Designing a small binder against a DUF4180 domain-containing protein

The target is a DUF4180 domain-containing protein from Bacteroidota, and the sequence used here may be one domain of it. MGDLYNQDFDSVVIHEKNIIPHFFDLKTGIAGEILQKFAQYRLPLVVIGDFSKYKSGSLEAFILESNKGRHINFRTSIAEALRQ

The site runs along the target's loop from Tyr5 to Asp10 and the strand from Ser11 to His15. It continues over helical residues between Asn18 and Tyr41, with Ile78 and Leu82 close by. Much of this surface is nonpolar, but Asp10, Glu33 and Lys37 add charge. All the structures and outcomes below are computed by a prediction model, and no experiment has tested them.

The binder is a 64-residue miniprotein, and this is the starting sequence: MRLVLIIENEKGIKVAYILDDKGNIYKLEADDSYDILMAVLELPVENFGGVRKEEYEKLKEYLQ

Here is the predicted structure of the unmutated complex.
């Protein structure tokens, strides 16, 4: 039985195409559930992709507000994500 | 910095590559994105398999 508290991860990086398909449909609650888990483990999440295509008010606001913190970040490249 | 990179291979299988700060690379496979995210959170890295040379070269392409 593993306990990730002992593994010292700095962050998880995933491309948007590899995340759960309805993650960006905020009304499903899927994003909230995943982020709550990452917060419980104190493990930041970085999603890589092209986010300029998300023009809806709530999703765009979620991305902008998320990028002000370090819990979840939306970046355009892995190189950008590694610079922190 | 320890990095976990999650990608999808040619067969549609989700793969997490775990790169530690000592230069070691481990991998974990799962059938879908939720399972791989939960596995990364829950499993100790010593249960993960090693990475083949061909896979390491492909991983470097994602790091460019």
């Amino acid at each position: 039985m593993g306990d990730l508290y002992n593994q010292d991860f700095d962050s998880v990086v995933i491309h948007e195409k590899n995340i759960i398909p309805h993650f960006f449909d905020l009304k499903t609650g899927i994003a909230g559930e995943i982020l709550q888990k990452f917060a419980q483990y104190r493990l930041p999440l970085v999603v890589i992709g092209d986010f300029s295509k998300y023009k809806s008010g709530s999703l765009e606001a979620f991305i902008l507000e998320s990028n002000k913190g370090r819990h979840i970040n939306f970046r355009t490249s892995i190189a950008e994500a590694l610079r922190q | 910095m320890r990095l976990v990179l999650i990608i999808e291979n040619e067969k549609g299988i989700k793969v997490a590559y775990i790169l530690d700060d000592k230069g070691n690379i481990y991998k974990l496979e799962a059938d879908d994105s939720y399972d791989i995210l939960m596995a990364v959170l829950e499993l100790p890295v010593e249960n993960f398999g090693g990475v083949r040379k061909e896979e390491y070269e492909k991983l470097k392409e994602y790091l460019q």

The model gives no dependable pose for this starting design, so its contacts cannot be read. It serves as the first current lead, and each design below is compared with the lead at that point.

What happens to binding of the target when the binder carries Ile6 to Ala and Tyr62 to Phe? Ile6 lies in the binder's first strand and Tyr62 in its second helix. What either one touches is unknown at this stage.

Result: Binding probably deteriorates, by a plain margin. The pose is still unreliable, so no contacts explain the drop. Ala6 has a smaller nonpolar side chain, which may cost some packing. The lead is unchanged.

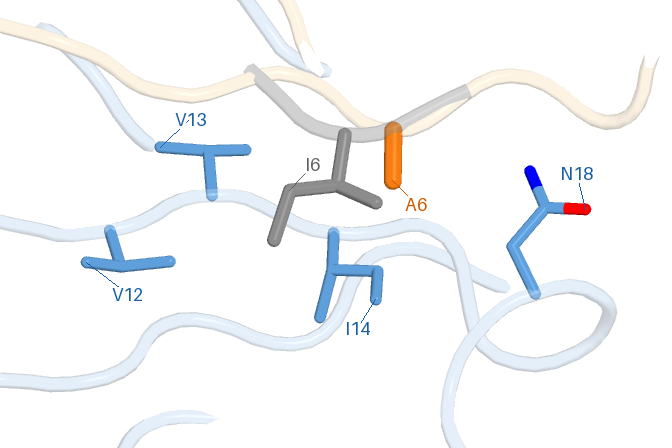
Close-up of the binder's Ile6 to Ala, with the old side chain gray, the new one orange, and target residues Val12, Val13, Ile14 and Asn18 blue. In every panel, a dashed line is a polar contact in that particular model; only those that persist from model to model count as bonds in the text.

For the variant with Leu3 to Gly and Leu5 to Ala, indicate the direction of any change in binding to the target. Both residues sit in the first strand, and again the lead's contacts are unknown.

Result: Downward; binding is predicted to be plainly worse. No trustworthy pose appears. Both changes remove nonpolar bulk from one strand, which is a likely but unproven reason. The lead stays as it was.

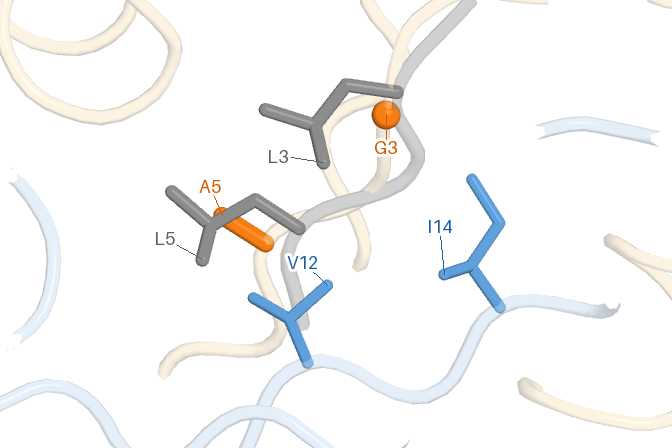
Close-up of the binder's Leu3 to Gly and Leu5 to Ala, the old binder laid onto the new pose, with target residues Val12 and Ile14.

Does the binder bind the target better with Met1 to Glu and Arg2 to Lys? Met1 is in the loop at the start of the chain, and Arg2 begins the first strand. Their partners cannot yet be named.

Result: No, about the same, as far as the model can tell. The pose remains uncertain. Arg2 to Lys keeps the positive charge, which may be why little changes. Neither change is carried forward.

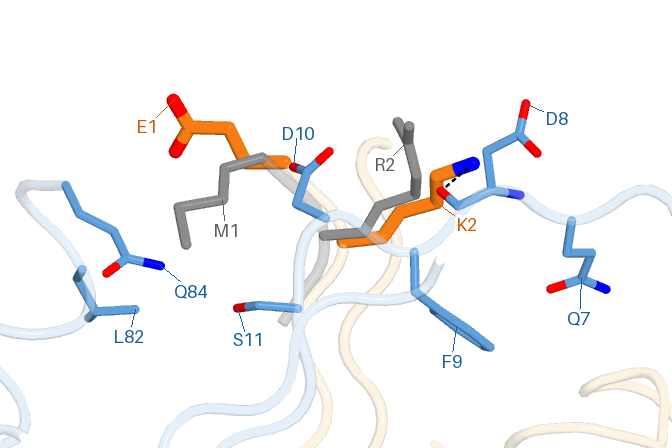
Close-up of the binder's Arg2 to Lys and Met1 to Glu, with target residues including Asp8, Phe9, Asp10 and Leu82.

Relative to the current lead, is the variant with Val4 to Ile and Leu43 to Thr a tighter or a looser binder of the target? Val4 is in the first strand and Leu43 in the loop after the first helix. Neither has a readable contact beforehand.

Result: Tighter, by prediction, and the pose can now be read. Ile4 packs against the target's Phe9 and Val12, and its backbone pairs with the backbone of the target's Ser11 and Val13. Thr43 has no lasting contact. The extra nonpolar bulk of Ile probably suits Phe9 and Val12, though the two changes were not separated. Both enter the lead.

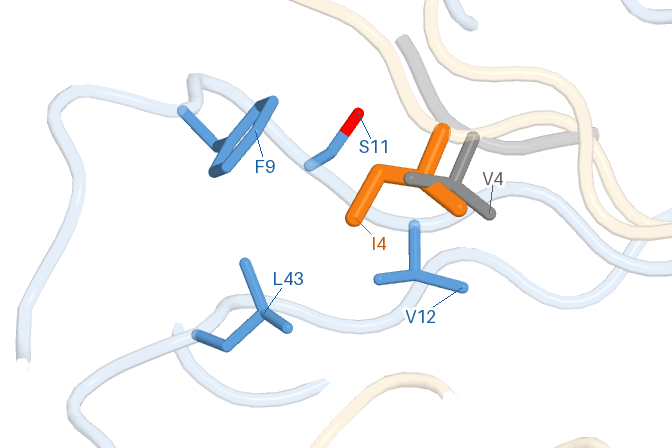
Close-up of the binder's Val4 to Ile, with target residues Phe9, Ser11, Val12 and Leu43.

What happens to binding of the target when the binder carries Leu3 to Arg and Leu63 to Phe? Leu3, in the first strand, packs against the target's Val13 and Leu82. Leu63, in the second helix, has no lasting contact.

Result: Binding probably deteriorates, plainly. Arg3 hydrogen-bonds to the backbone of the target's Leu82 and still packs there, but loses Val13. Phe63 only grazes Leu82. A charged side chain is probably a poor substitute for Leu beside nonpolar Val13. The lead is kept.

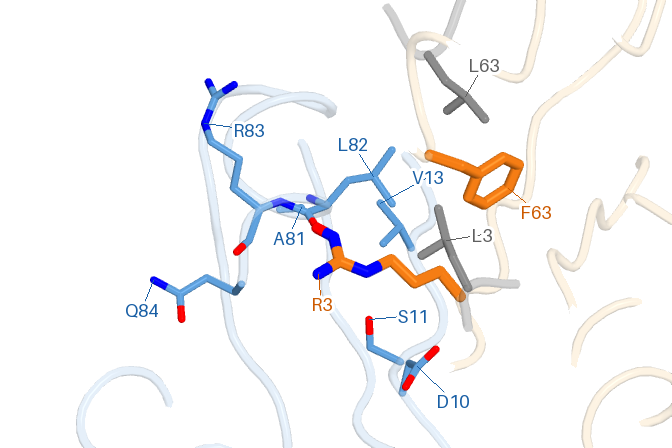
Close-up of the binder's Leu3 to Arg and Leu63 to Phe, with target residues including Val13, Ala81 and Leu82.

For the variant with Tyr34 to Phe and Leu37 to Phe, indicate the direction of any change in binding to the target. Both are in the first helix. Tyr34 packs on the target's Ile20 and hydrogen-bonds to its Glu33, while Leu37 packs on its Ile34 and Phe38.

Result: Downward, with a large predicted loss. The pose is no longer dependable, so the new contacts are unknown. Phe34 lacks the hydroxyl that Tyr could offer Glu33, a probable part of the cost. The lead does not change.

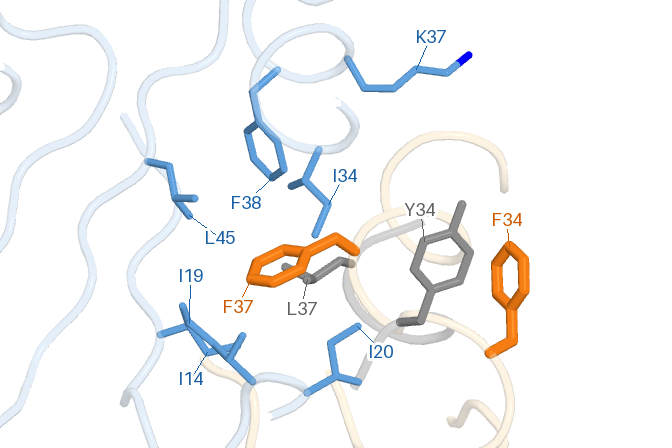
Close-up of the binder's Leu37 to Phe and Tyr34 to Phe, with target residues including Ile20, Glu33's neighbor Ile34, and Phe38.

Does the binder bind the target better with Met1 to Pro, Asp20 to Glu and Leu41 to Pro? Met1 packs on the target's Asp10 and Leu82. Asp20, in the second strand, has no lasting contact. Leu41, late in the first helix, packs on the target's Lys37, Phe38, Tyr41 and Leu43.

Result: No, far worse, according to the model. The pose is lost. Met1 and Leu41 both had contacts to lose, so either could be responsible, and the data do not say which. The lead stands.

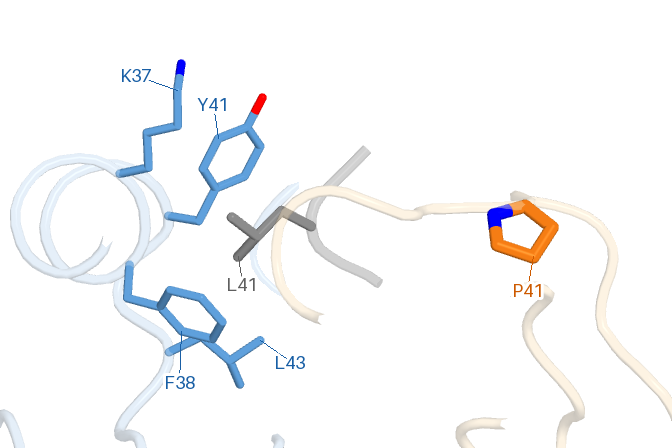
Close-up of the binder's Leu41 to Pro, the variant laid onto the earlier design's pose, with target residues Lys37, Phe38, Tyr41 and Leu43.

Relative to the current lead, is the variant with Leu41 to Pro and Asn47 to His a tighter or a looser binder of the target? Leu41 has the four contacts just described. Asn47, in a loop, has no lasting contact.

Result: Looser, and by a large predicted margin. Again no reliable pose remains. Since Asn47 touched nothing, the change at 41 is the likelier cause in this setting, though it was not tested alone. The lead is retained.

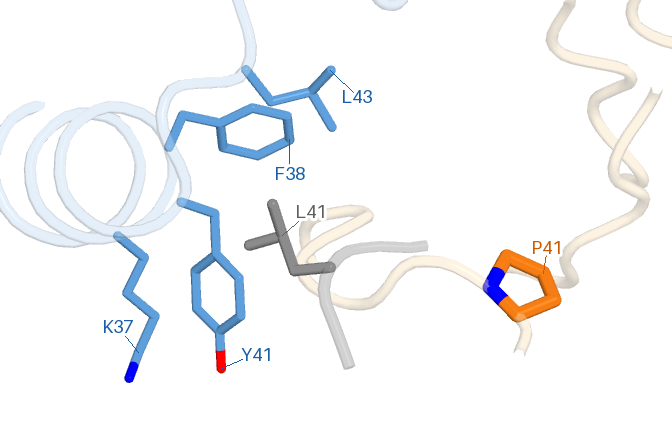
Close-up of the binder's Leu41 to Pro in the variant that also carries Asn47 to His, laid onto the earlier design's pose, with target residues Lys37, Phe38, Tyr41 and Leu43.

What happens to binding of the target when the binder carries Leu37 to Val and Tyr62 to Asn? Leu37 packs on the target's Ile34 and Phe38. Tyr62, in the second helix, packs on its Ile78.

Result: Binding probably deteriorates sharply, and the pose is lost. Val is smaller than Leu, and Asn is polar where Tyr met nonpolar Ile78. Either loss may contribute. Neither change is kept.

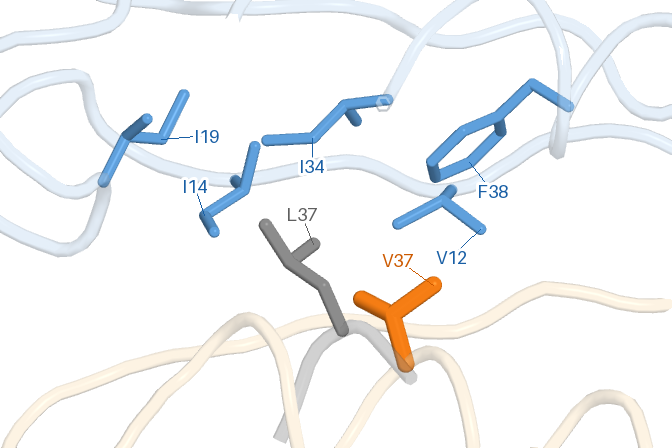
Close-up of the binder's Leu37 to Val, with target residues including Ile19, Ile34 and Phe38.

For the variant with Ser33 to Gly and Leu41 to Tyr, indicate the direction of any change in binding to the target. Ser33, in the first helix, hydrogen-bonds to the backbone of the target's Asn18 and packs on Ile19 and Ile20. Leu41 packs on the target's Lys37, Phe38, Tyr41 and Leu43.

Result: Downward; the predicted loss is large, with no dependable pose. Gly has no side chain to make the hydrogen bond of Ser33, a plausible part of the cost. The lead is unaltered.

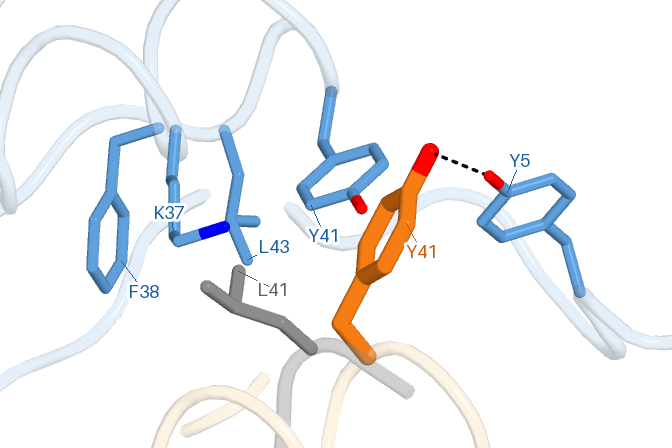
Close-up of the binder's Leu41 to Tyr, with target residues including Lys37, Phe38, Tyr41 and Leu43.

Does the binder bind the target better with Leu37 to Arg and Leu41 to Phe? In the lead, Leu37 meets the target's Ile34 and Phe38, and Leu41 meets its Lys37, Phe38, Tyr41 and Leu43.

Result: No, much worse, the model suggests, and the pose cannot be trusted. Arg37 would bring a charge to nonpolar Ile34 and Phe38, which probably hurts. The part played by Phe41 is unclear. The lead remains.

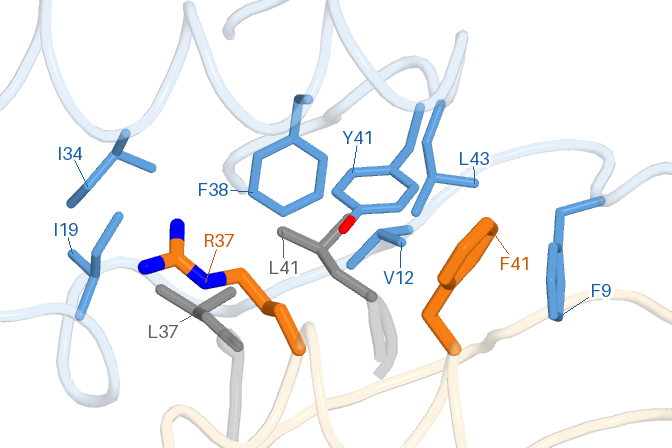
Close-up of the binder's Leu41 to Phe and Leu37 to Arg, with target residues including Ile34, Phe38, Tyr41 and Leu43.

Relative to the current lead, is the variant with Met1 to Pro and Lys14 to Leu a tighter or a looser binder of the target? Met1 packs on the target's Asp10 and Leu82. Lys14, in the second strand, hydrogen-bonds to its Asn18.

Result: Tighter, by prediction. Pro1 only brushes Asp10, while Leu14 packs on Asn18. Elsewhere, the binder's Ser33 switches its hydrogen bond from the backbone of the target's Asn18 to that of Ile20, and the binder's Tyr34 now packs on Ile34. The direct contacts do not clearly explain the gain, which may come from these shifts in the helix. Both changes join the lead.

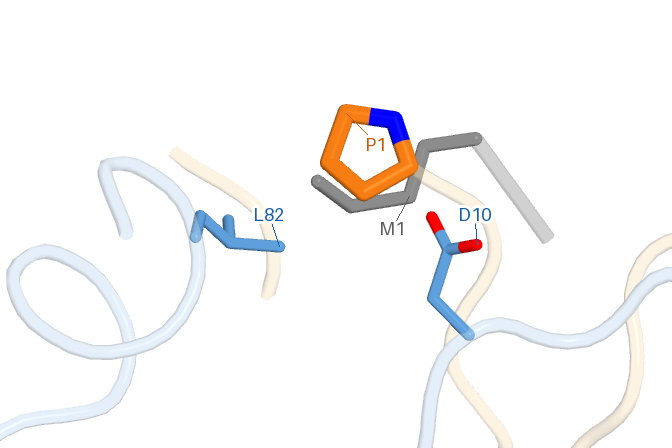
Close-up of the binder's Met1 to Pro, with target residues Asp10 and Leu82.

What happens to binding of the target when the binder carries Ser33 to Phe and Glu42 to Ile? Ser33 packs on the target's Ile19 and Ile20 and hydrogen-bonds to the backbone of Ile20. Glu42, near the end of the first helix, only skims Tyr41.

Result: Binding probably deteriorates, plainly, even though packing grows. Phe33 reaches the target's Ile14, Ile19, Ile20 and Ile34, and Ile42 packs on Tyr41. The lost hydrogen bond of Ser33 may outweigh the added nonpolar contact. The lead holds.

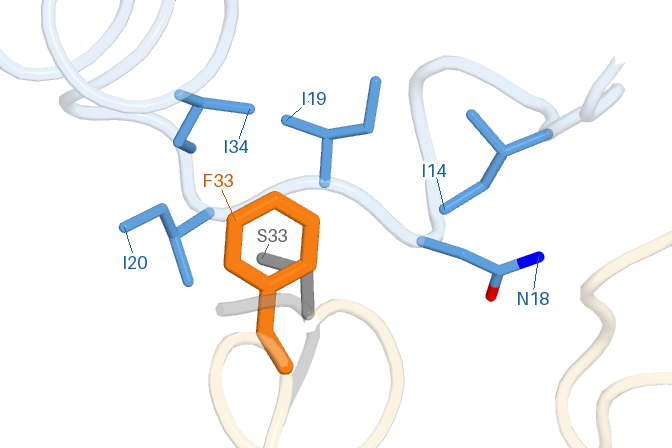
Close-up of the binder's Ser33 to Phe, with target residues Ile14, Asn18, Ile19, Ile20 and Ile34.

For the variant with Pro1 to Met, Tyr34 to Glu and Pro44 to Leu, indicate the direction of any change in binding to the target. Pro1 just reaches the target's Asp10. Tyr34 hydrogen-bonds to Glu33 and packs on Glu33 and Ile34. Pro44, in a loop, has no lasting contact.

Result: Downward, by a large predicted margin, with the pose lost. Glu34 would set a negative charge near the target's own Glu33, a likely source of repulsion. The other two changes cannot be cleared. None is adopted.

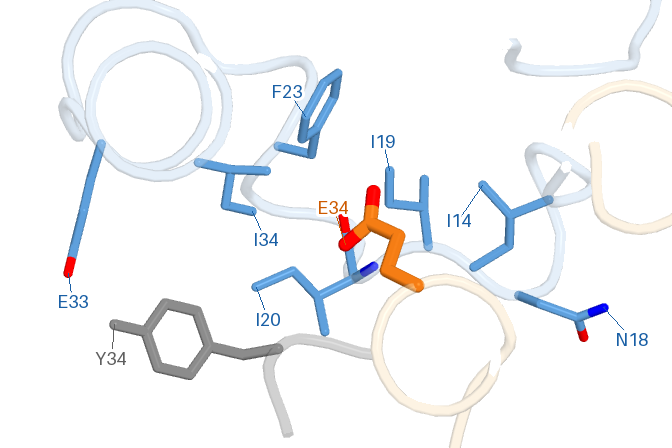
Close-up of the binder's Tyr34 to Glu, the variant laid onto the earlier design's pose, with target residues including Ile20, Glu33 and Ile34.

Does the binder bind the target better with Ile4 to Met and Leu14 to Asn? Ile4 packs on the target's Phe9 and Val12, with backbone pairing to Ser11 and Val13. Leu14 packs on its Asn18.

Result: No, far worse in the model, and without a reliable pose. Asn14 gives up nonpolar bulk for polarity, which may matter, but the share due to Met4 is unknown. The lead keeps Ile4 and Leu14.

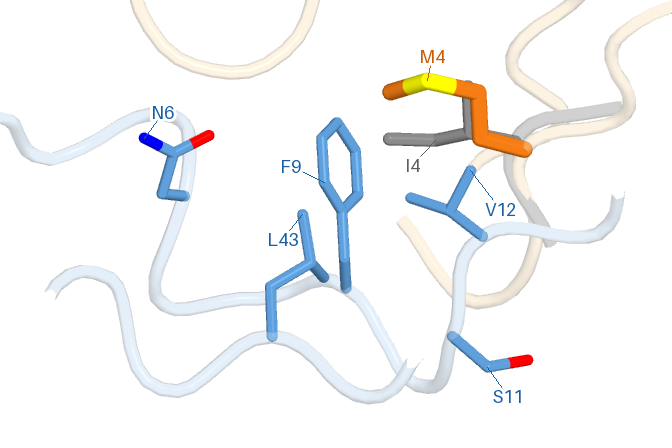
Close-up of the binder's Ile4 to Met, with target residues including Phe9, Ser11 and Val12.

Relative to the current lead, is the variant with Leu41 to Pro and Leu63 to Phe a tighter or a looser binder of the target? Leu41 packs on the target's Lys37, Phe38, Tyr41 and Leu43, and Leu63 lightly touches Leu82.

Result: Tighter, by prediction. Pro41 keeps all four contacts, while Phe63 has none that lasts. The binder's Leu37 adds packing on the target's Ile14 and Ile19, and its Met38 on Ile34. Pro is still nonpolar, which fits the kept contacts. Pro41 came with large predicted losses in an earlier lead with other partners, so its effect seems to depend on the setting. Both changes are carried forward.

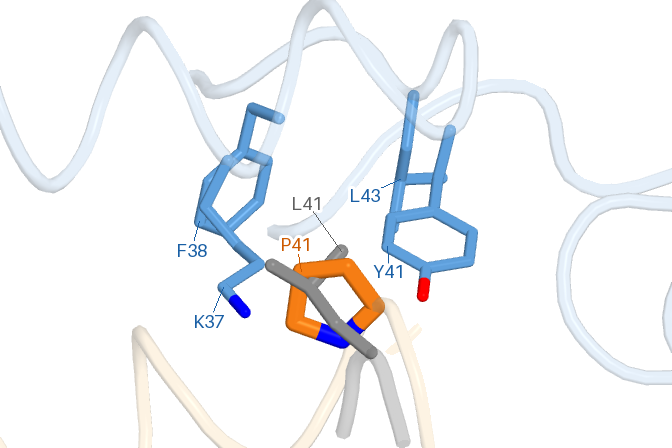
Close-up of the binder's Leu41 to Pro in the variant that also carries Leu63 to Phe, with target residues Lys37, Phe38, Tyr41 and Leu43.

What happens to binding of the target when the binder carries Leu3 to Arg, Ile7 to Thr and Asp20 to Glu? Leu3 packs on the target's Val13 and Leu82. Ile7, in the first strand, scarcely meets Asn18, and Asp20 has no lasting contact.

Result: Binding probably deteriorates severely, and the pose is lost. Arg3 again puts a charge where Leu met nonpolar residues, the likeliest problem, though Thr7 may add to it. The lead is untouched.

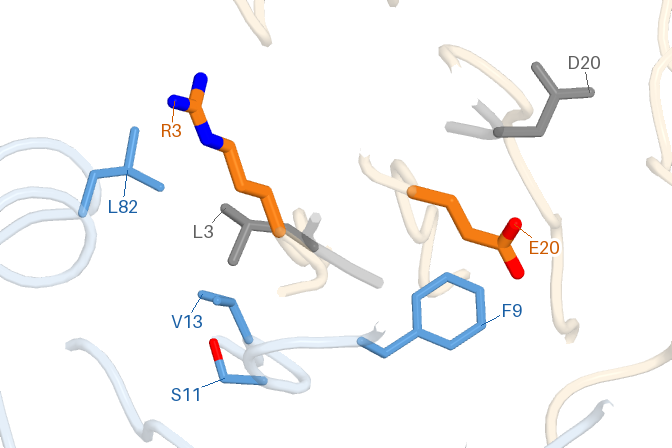
Close-up of the binder's Leu3 to Arg and Asp20 to Glu, the variant laid onto the earlier design's pose, with target residues Phe9, Ser11, Val13 and Leu82.

For the variant with Arg2 to Phe, Ser33 to Asp and Leu37 to Met, indicate the direction of any change in binding to the target. Arg2 packs on the target's Phe9, and its backbone hydrogen-bonds to Asp10. Ser33 packs on Ile19 and hydrogen-bonds to the backbone of Ile20. Leu37 packs on Ile14, Ile19, Ile34 and Phe38.

Result: Downward, with a large predicted loss and no dependable pose. Asp33 would place a negative charge beside nonpolar Ile19, one plausible cause among three changes. The lead stays.

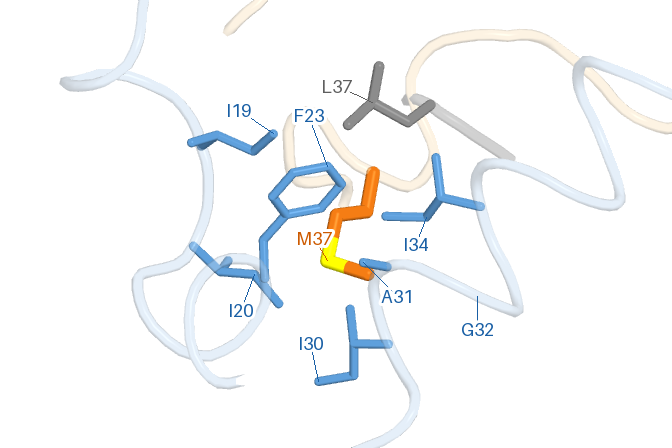
Close-up of the binder's Leu37 to Met, the variant laid onto the earlier design's pose, with target residues including Ile19, Ile20 and Ile34.

Does the binder bind the target better with Asp20 to Glu, Lys22 to Asp and Ile25 to Ala? Asp20 is in the second strand, Lys22 in a loop and Ile25 in the third strand. None has a lasting contact with the target.

Result: Yes, better, the model predicts. The new residues do not touch the target steadily either, so the contacts leave the gain unexplained. All three changes enter the lead.

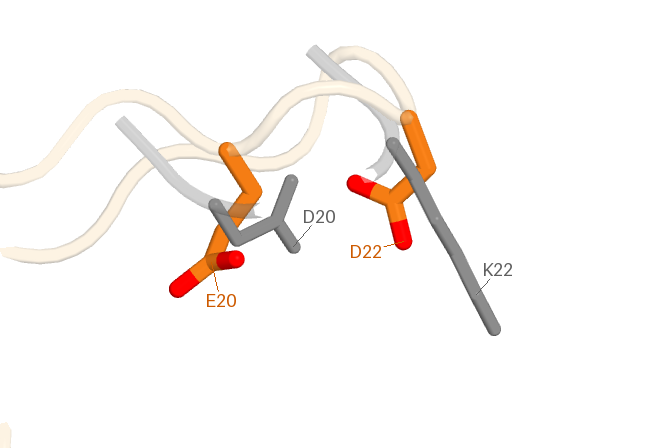
Close-up of the binder's Asp20 to Glu and Lys22 to Asp, with no target residue near enough to be drawn.

This last design is the best overall, predicted to bind far better than the start, with a confident interface. Its sequence is: PRLILIIENEKGILVAYILEDDGNAYKLEADDSYDILMAVPETPVENFGGVRKEEYEKLKEYFQ

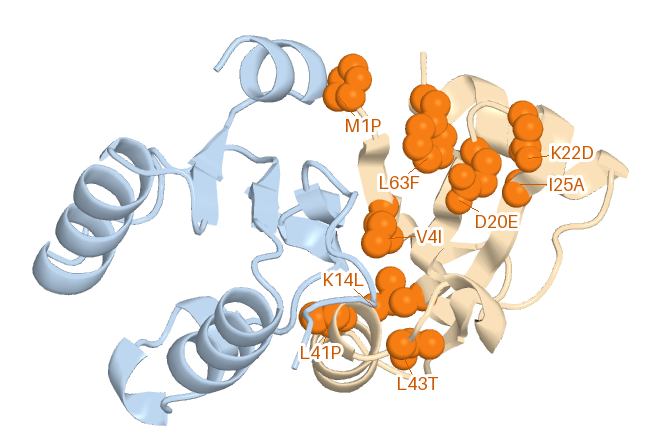
The whole final complex, with the target pale blue, the binder pale orange, and the side chains that differ from the start shown as orange spheres.

What does this target want from a binder? The predictions favor a nonpolar first strand beside the target's strand. Leu3 packs on Val13 and Leu82, Ile4 on Phe9 and Val12, Leu5 on Val13, and Ile6 on Val12 and Ile14. Trimming this strand, or putting Arg at position 3, went with predicted losses each time, always alongside another change. Arg2 packs on Phe9 while its backbone bonds to Asp10; Lys there looked neutral, beside a change at position 1.

The first helix carries the other half. The predictions favor a small hydroxyl side chain at 33, bonding to the backbone of Ile20; Gly, Phe and Asp all came with losses. They favor Tyr at 34, which can both pack on Ile34 and hydrogen-bond to Glu33; Phe and Glu fared badly there. Leu at 37 sits among Ile14, Ile19, Ile34 and Phe38, and Phe, Val, Arg and Met all accompanied large losses. Position 41 needs a nonpolar side chain against Phe38, Tyr41 and Leu43, but that alone is not enough: Phe failed in company, and Pro did well only in the later lead. Glu42 forms a salt bridge with the target's Lys37 in the final model.

What to avoid, then, is charge against the nonpolar patches, negative charge near Glu33, and loss of the hydrogen bonds at 33 and 34. More contact is not always better, as Phe33 suggests. Positions away from the interface can matter too, for reasons the contacts do not show. Because every design combined changes, these remain leanings, not proofs.